The target is a DUF1905 domain-containing protein from the Patescibacteria group.

Target sequence: MKRDFSFTGIAQQFPGSGGWVYVAVPKKFTKDLKQQRRAWGMYPITAHIGTTSWKTKLMMKKGGDFFVALKTTIRNREKIAIGDQVAVSFKLE

Starting nanobody, numbered sequentially along its chain: EVQLVESGGGLVQAGGSLRLSCVASGIDLDDSILAWYRQPPGNERDWVATIMDSGTLYADSVKGRFTVSRDNAKNTLYLQMNSLEPEDTATYYCWDIDNDIWGQGTLVTVSS

In silico complex, binder last:
């Protein structure tokens, strides 16, 4: 099964006060990811942007597609602003 | 080493309030995705709330009654539980999602 994924996405913020910043995982990957089920709909990954790698989890949005949360420390290190195009890769663990 | 230690559980009458604490060491709460889960007696763990940066998501069953907050100076996450119901009886856990570390849990018992 495919374990390495790579894409470009847009840094977005969920609506609402203090909403999380995230990058949506392209829908074309949803089938492969769901075949590799994990608990709670959270998939352990090693994510990579620019020069930064970190362990995190893919989380599932309402509707069944996945996203990667972009913590403030990652955004500061890689100088990511909301609306930026971001090249993302991850390995499913 | 990452550690999470919950406290503040106890026996409370229905309609009452409790505040749970989760003291973290080995991580900064500002740079963490943390969650509260609960395990009712004889049941699976249920999601309560998840917090990252400035945002918190709540399960529908607790919206309006439970509030998550944090004190970054004490590296402590709080769960304020109001209008408690017997169905809220459970062992409450905090979880560091990215590091996959669970606390030991704190028991909350809500009597009729």
């Amino acid at each position: 099964m495919k374990r390495d994924f790579s894409f470009t996405g847009i840094a977005q913020q969920f609506p609402g006060s203090g909403g999380w910043v995230y990058v949506a995982v392209p829908k074309k990957f949803t089938k492969d990811l769901k075949q590799q089920r994990r608990a709670w709909g959270m998939y352990p990954i090693t994510a990579h942007i620019g020069t930064t790698s970190w362990k995190t989890k893919l989380m599932m949005k309402k509707g069944g597609d996945f996203f990667v949360a972009l913590k403030t420390t990652i955004r500061n290190r890689e100088k990511i602003a909301i609306g930026d195009q971001v090249a993302v890769s991850f390995k499913l663990e | 080493e990452v550690q999470l230690v919950e406290s503040g559980g106890g026996l409370v009458q229905a309609g009452g309030s409790l505040r749970l604490s989760c003291v973290a060491s080995g991580i900064d709460l500002d740079d963490s995705i943390l969650a509260w889960y609960r395990q009712p007696p004889g049941n699976e763990r249920d999601w309560v709330a998840t917090i990252m940066d400035s945002g918190t998501l709540y399960a529908d069953s607790v919206k309006g009654r439970f509030t998550v907050s944090r004190d970054n100076a004490k590296n402590t996450l709080y769960l304020q539980m109001n209008s408690l119901e017997p169905e809220d009886t459970a062992t409450y856990y905090c979880w560091d999602i990215d590091n996959d570390i669970w606390g030991q849990g704190t028991l909350v018992t809500v009597s009729s």

All structures here are computed, so every effect on binding is a prediction rather than a measurement.

The first design makes the edit D53R in the binder's CDR2, where Asp53 hydrogen-bonds to target Thr72 and forms a salt bridge with target Arg75. Predicted binding deteriorates sharply versus the starting design, which stays the best so far. The variant has no reliable pose. The likely cause is that a long, positive side chain now faces Arg75, turning attraction into repulsion.

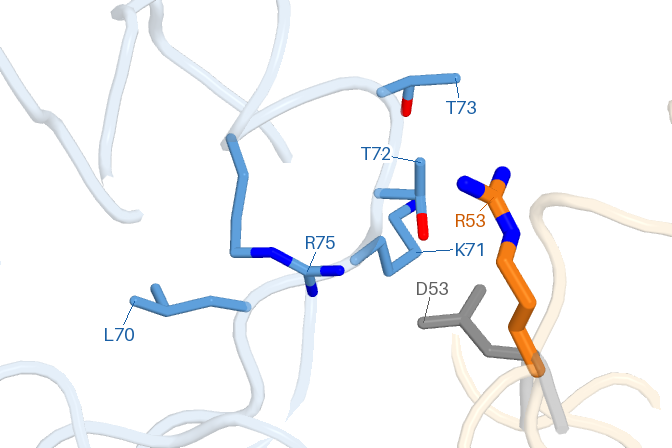
D53R is laid onto the earlier pose near target Thr72 and Arg75, with the old side chain gray, the new one orange and target residues blue. Throughout, dashed lines are the polar contacts of just the one model drawn; some don't hold up in repeat predictions, and the text doesn't count them.

I97F changes a CDR3 residue that packs against target Met42, Lys57 and Met59 and makes a backbone hydrogen bond to Lys57. Set against the starting design, the variant is far inferior in predicted binding and is dropped. No dependable pose emerges. Phenylalanine is still hydrophobic, but its rigid ring may not fit where isoleucine does.

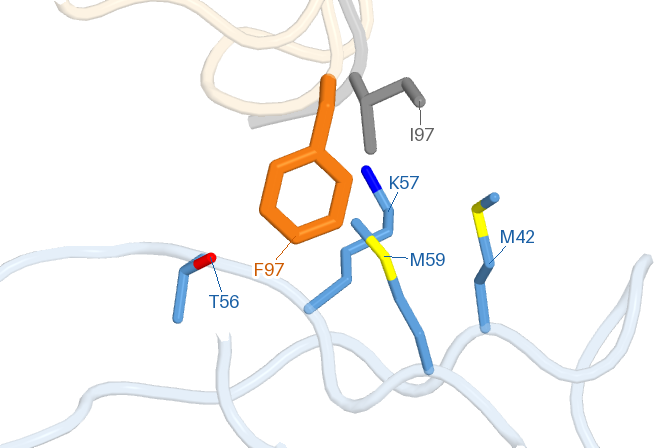
I97F is laid onto the earlier pose beside target Met42, Lys57 and Met59.

D31T+M52L alters two loops. In CDR1, Asp31 makes a salt bridge and a backbone hydrogen bond with target Lys71, and both packs against and hydrogen-bonds to target Thr73. In CDR2, Met52 rests on target Trp20 and Ala69. Here the pair greatly lowers predicted binding and is discarded. The complex cannot be modeled with confidence. Threonine gives up the charge and leucine is less adaptable than methionine, so either could be responsible.

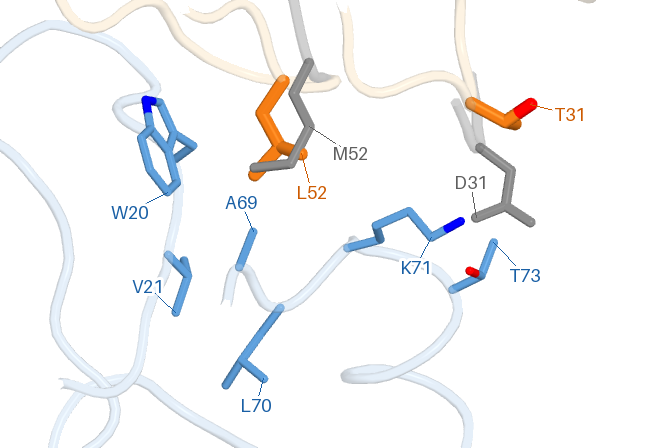
D31T+M52L is shown with target Trp20, Ala69, Lys71 and Thr73.

D100Y replaces the CDR3 aspartate that forms a salt bridge with target Lys57. Predicted binding falls far below that of the starting design, which is retained. With no trustworthy pose to inspect, the simplest inference is that a bulky, neutral ring cannot stand in for the charge pair.

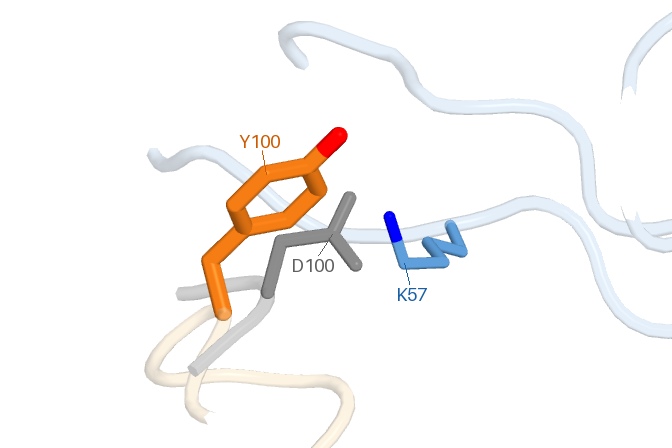
D100Y is shown beside target Lys57.

T56A trims the binder's Thr56, a CDR2 residue that only grazes target Trp20. Compared with the starting design, this variant is far superior in predicted binding and becomes the best design so far. Ala56 still just brushes Trp20, but nearby binder Asp53 gains packing against target Thr72 and a hydrogen bond to its backbone. Removing a branched side chain may let the loop settle closer, so the benefit appears to be indirect.

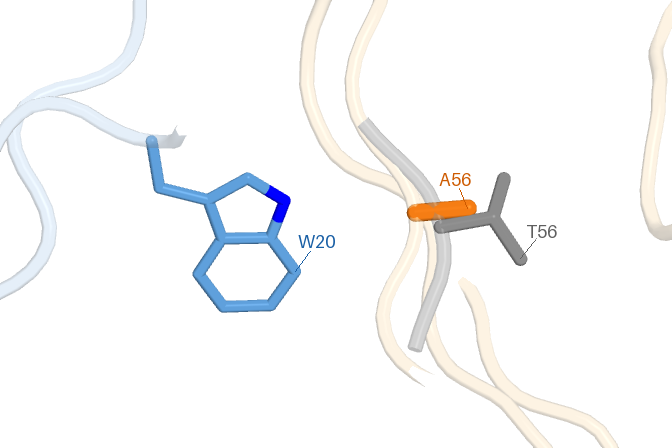
T56A is shown beside target Trp20.

I51L+D53L is made on the T56A design. Binder Ile51 has only a glancing contact with target Trp20, while Asp53 packs against target Lys71 and Thr72, hydrogen-bonds to Thr72 and pairs with Arg75. Here the edits cut predicted binding steeply, and neither is kept. The pose is too uncertain to read. Losing the acid at 53 would fit the D53R result, although I51L may contribute.

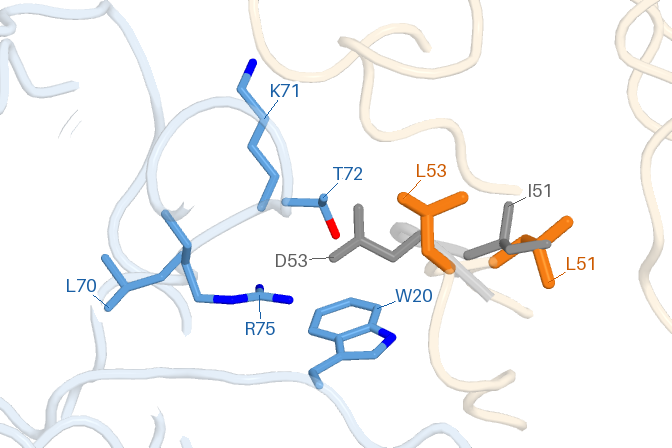
I51L+D53L is laid onto the earlier pose near target Trp20, Lys71, Thr72 and Arg75.

D98N changes a CDR3 aspartate that forms a salt bridge with target Lys71 and both packs against and hydrogen-bonds to target Thr56. Expected binding deteriorates greatly versus the best design so far, which remains T56A. No reliable pose is found. Asparagine has nearly the same size and can still hydrogen-bond, which points to the lost negative charge as the cause.

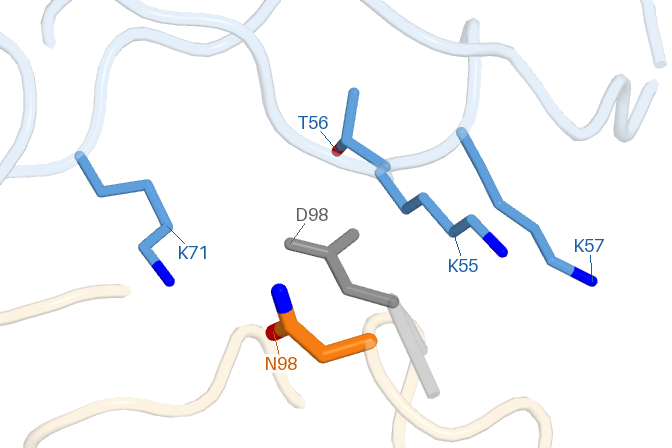
D98N is shown with target Lys55, Thr56, Lys57 and Lys71.

I97Y returns to the binder isoleucine that sits against target Met42, Lys57 and Met59, with its backbone bonded to Lys57. Set against the T56A design, the variant is far inferior in computed binding and is dropped. It too lacks a credible pose. Tyrosine and phenylalanine fare alike, suggesting that the ring is the problem, with or without a hydroxyl.

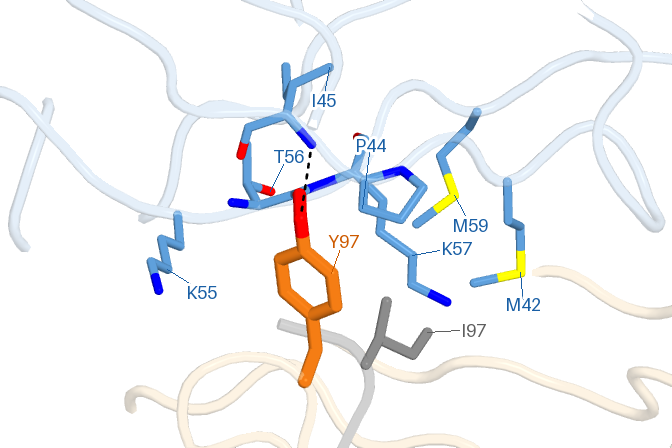
I97Y is shown among target residues including Met42, Lys57 and Met59.

I51P+M52T changes neighbors in CDR2. Ile51 hardly reaches target Trp20, whereas Met52 now lies against target Trp20, Ala69, Leu70 and Lys71. Here the pair lowers predicted binding by a wide margin, leaving T56A in place. The model offers no firm pose. Proline could distort the backbone, and threonine may be too short to cover the surface that methionine does, but the two effects cannot be separated.

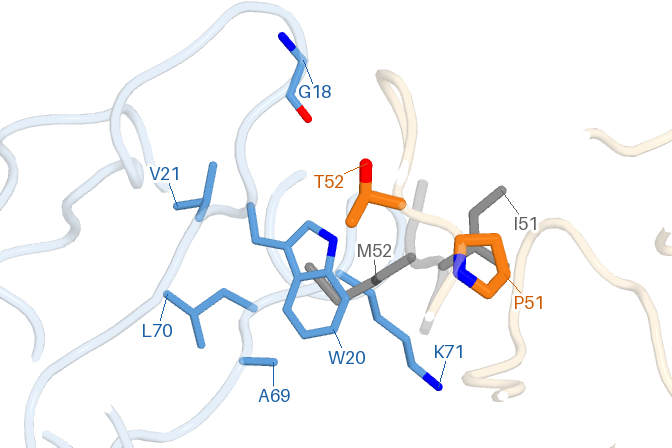
I51P+M52T is laid onto the earlier pose near target Trp20, Ala69, Leu70 and Lys71.

D98E lengthens the binder acid that contacts target Thr56 and pairs with target Lys71. Predicted binding improves over the best design so far, and the edit is carried forward with T56A. Glu98 keeps the hydrogen bond and packing at Thr56 and the salt bridge to Lys71, and it now packs against that lysine too. The extra methylene probably adds reach while preserving the charge that asparagine lacks.

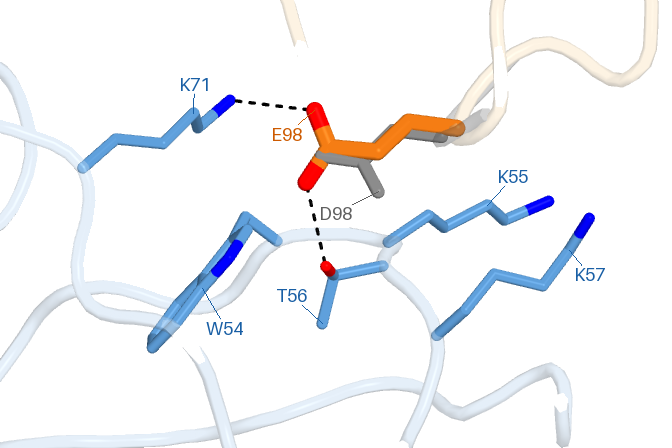
D98E is shown with target Trp54, Lys55, Thr56, Lys57 and Lys71.

L29V+L57Q pairs an edit in CDR1, where Leu29 has no consistent target contact, with one in CDR2, where Leu57 packs against target Trp20. Set against T56A+D98E, the variant is superior in predicted binding, so both edits join the best design so far. Val29 still makes no lasting contact, and Gln57 still lies against Trp20. These contacts do not explain the gain, and neither edit can be credited alone.

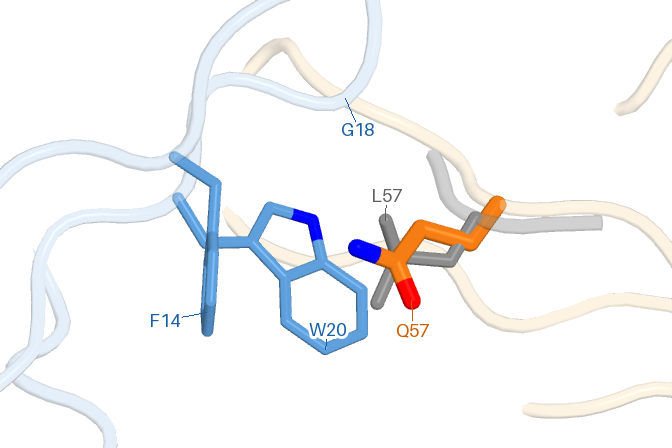
L57Q is shown with target Phe14, Gly18 and Trp20.

A56P revisits the binder's Ala56, which lightly touches target Ser17, Gly18 and Trp20. Here the edit lowers predicted binding, and alanine stays. Pro56 has no persistent contact with the target. Its ring restricts the backbone and removes an amide hydrogen, which may disturb the loop shape that alanine allows.

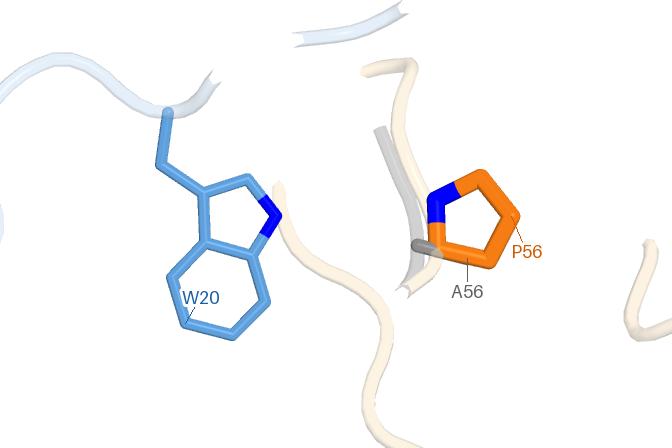
A56P is shown beside target Trp20.

E98S shortens the binder glutamate that packs against target Thr56 and Lys71, hydrogen-bonding to the first and forming a salt bridge with the second. Modeled binding deteriorates severely versus the best design so far, so Glu98 is kept. No dependable pose results. Serine loses both reach and charge, and together with D98N this suggests that a polar side chain is not enough here.

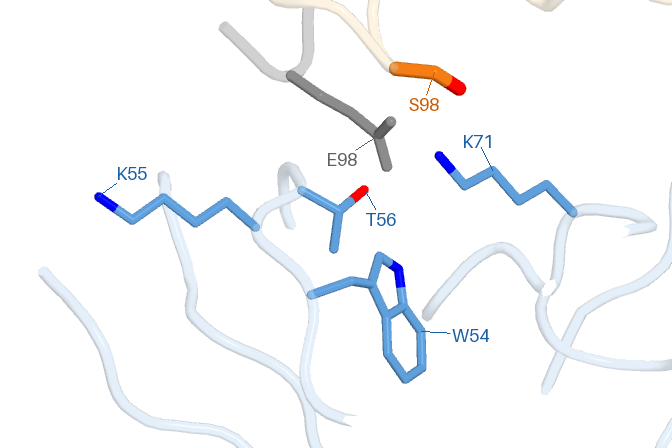
E98S is shown with target Trp54, Lys55, Thr56 and Lys71.

I97Y is now made on the design carrying L29V+T56A+L57Q+D98E, where Ile97 has the same contacts with target Met42, Lys57 and Met59. Against that design, its predicted binding is far inferior, and isoleucine stays. Again the pose is unresolved. The gains elsewhere do not seem to make room for an aromatic ring at this position.

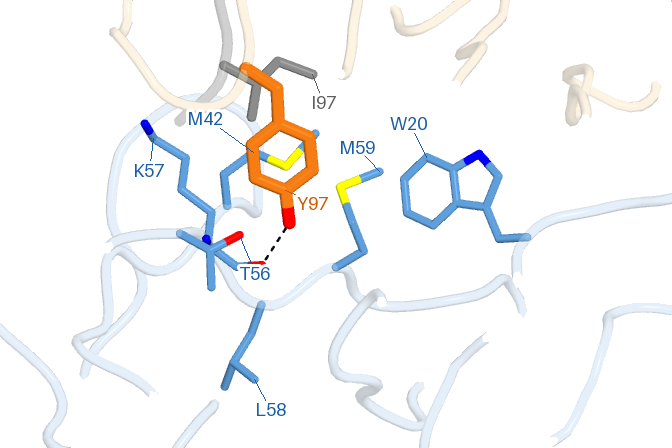
I97Y is shown among target residues including Met42, Thr56, Lys57 and Met59.

G55S adds a side chain to the CDR2 glycine whose backbone hydrogen-bonds to target Trp20. Here the edit keeps predicted binding about steady and is not adopted. Ser55 preserves that bond and adds another to the backbone of target Gly18. An exposed hydrogen bond may gain little because it only replaces one with water.

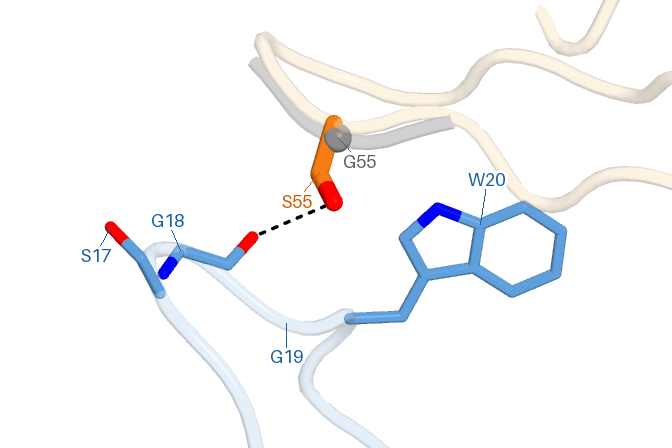
G55S is shown with target Ser17, Gly18, Gly19 and Trp20.

G55Y puts a ring on the same binder glycine, again starting from its backbone bond to target Trp20. Predicted binding holds roughly level with the best design so far, which keeps Gly55. Tyr55 retains the bond and packs against target Gly18, Gly19 and Trp20, while binder Met52 picks up contact with target Leu70. With serine and tyrosine both tolerated, the position seems to have spare room, and added contacts there bring no clear benefit.

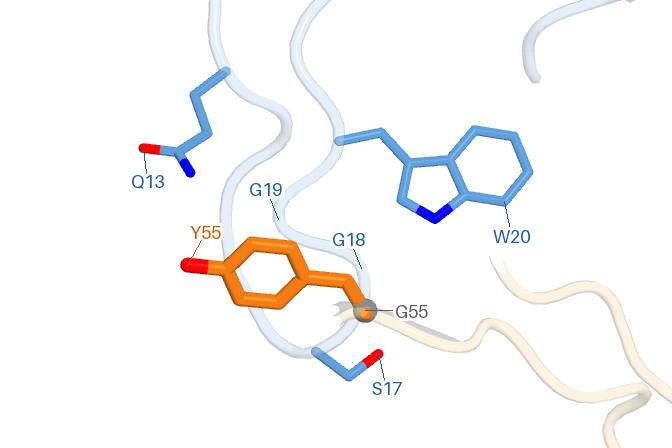
G55Y is shown with target Gln13, Ser17, Gly18, Gly19 and Trp20.

The best design overall is L29V+T56A+L57Q+D98E, which has a confidently modeled interface and far better predicted binding than the start.

Its sequence is: EVQLVESGGGLVQAGGSLRLSCVASGIDVDDSILAWYRQPPGNERDWVATIMDSGAQYADSVKGRFTVSRDNAKNTLYLQMNSLEPEDTATYYCWDIENDIWGQGTLVTVSS

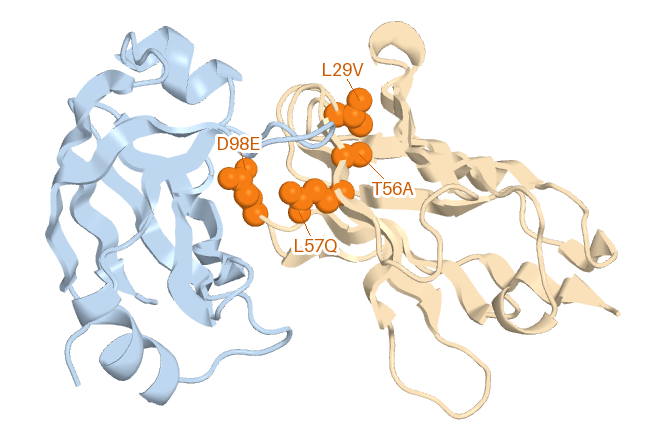
The whole final complex is shown with the target pale blue, the binder pale orange and the side chains that differ from the start as orange spheres.

For this target, the predictions favor acidic binder residues facing its basic ones: Asp53 at target Arg75 and Thr72, Asp100 at target Lys57, and an acid at 98, preferably glutamate, at target Lys71 and Thr56. Binder Asp31 also pairs with Lys71, though it is changed only alongside another edit. Every design that removes one of these charges is predicted to bind far worse.

For packing, the predictions favor the compact, aliphatic Ile97 against target Met42, Lys57 and Met59. They also support keeping Met52 against target Trp20, Ala69 and Lys71, with the caveat that it is never varied alone. Binder Tyr37, Arg45, Trp95 and Trp102 lie against target Trp40, Thr50 against Trp20, and Ile33 against Met59 and Lys71, all untested by edits.

Near target Trp20, the predictions favor alanine at binder position 56, accept glutamine at 57 together with Val29, and show no preference among glycine, serine and tyrosine at 55. They argue against aromatic rings at 97, proline at 56, and neutral or positive replacements for the interface acids.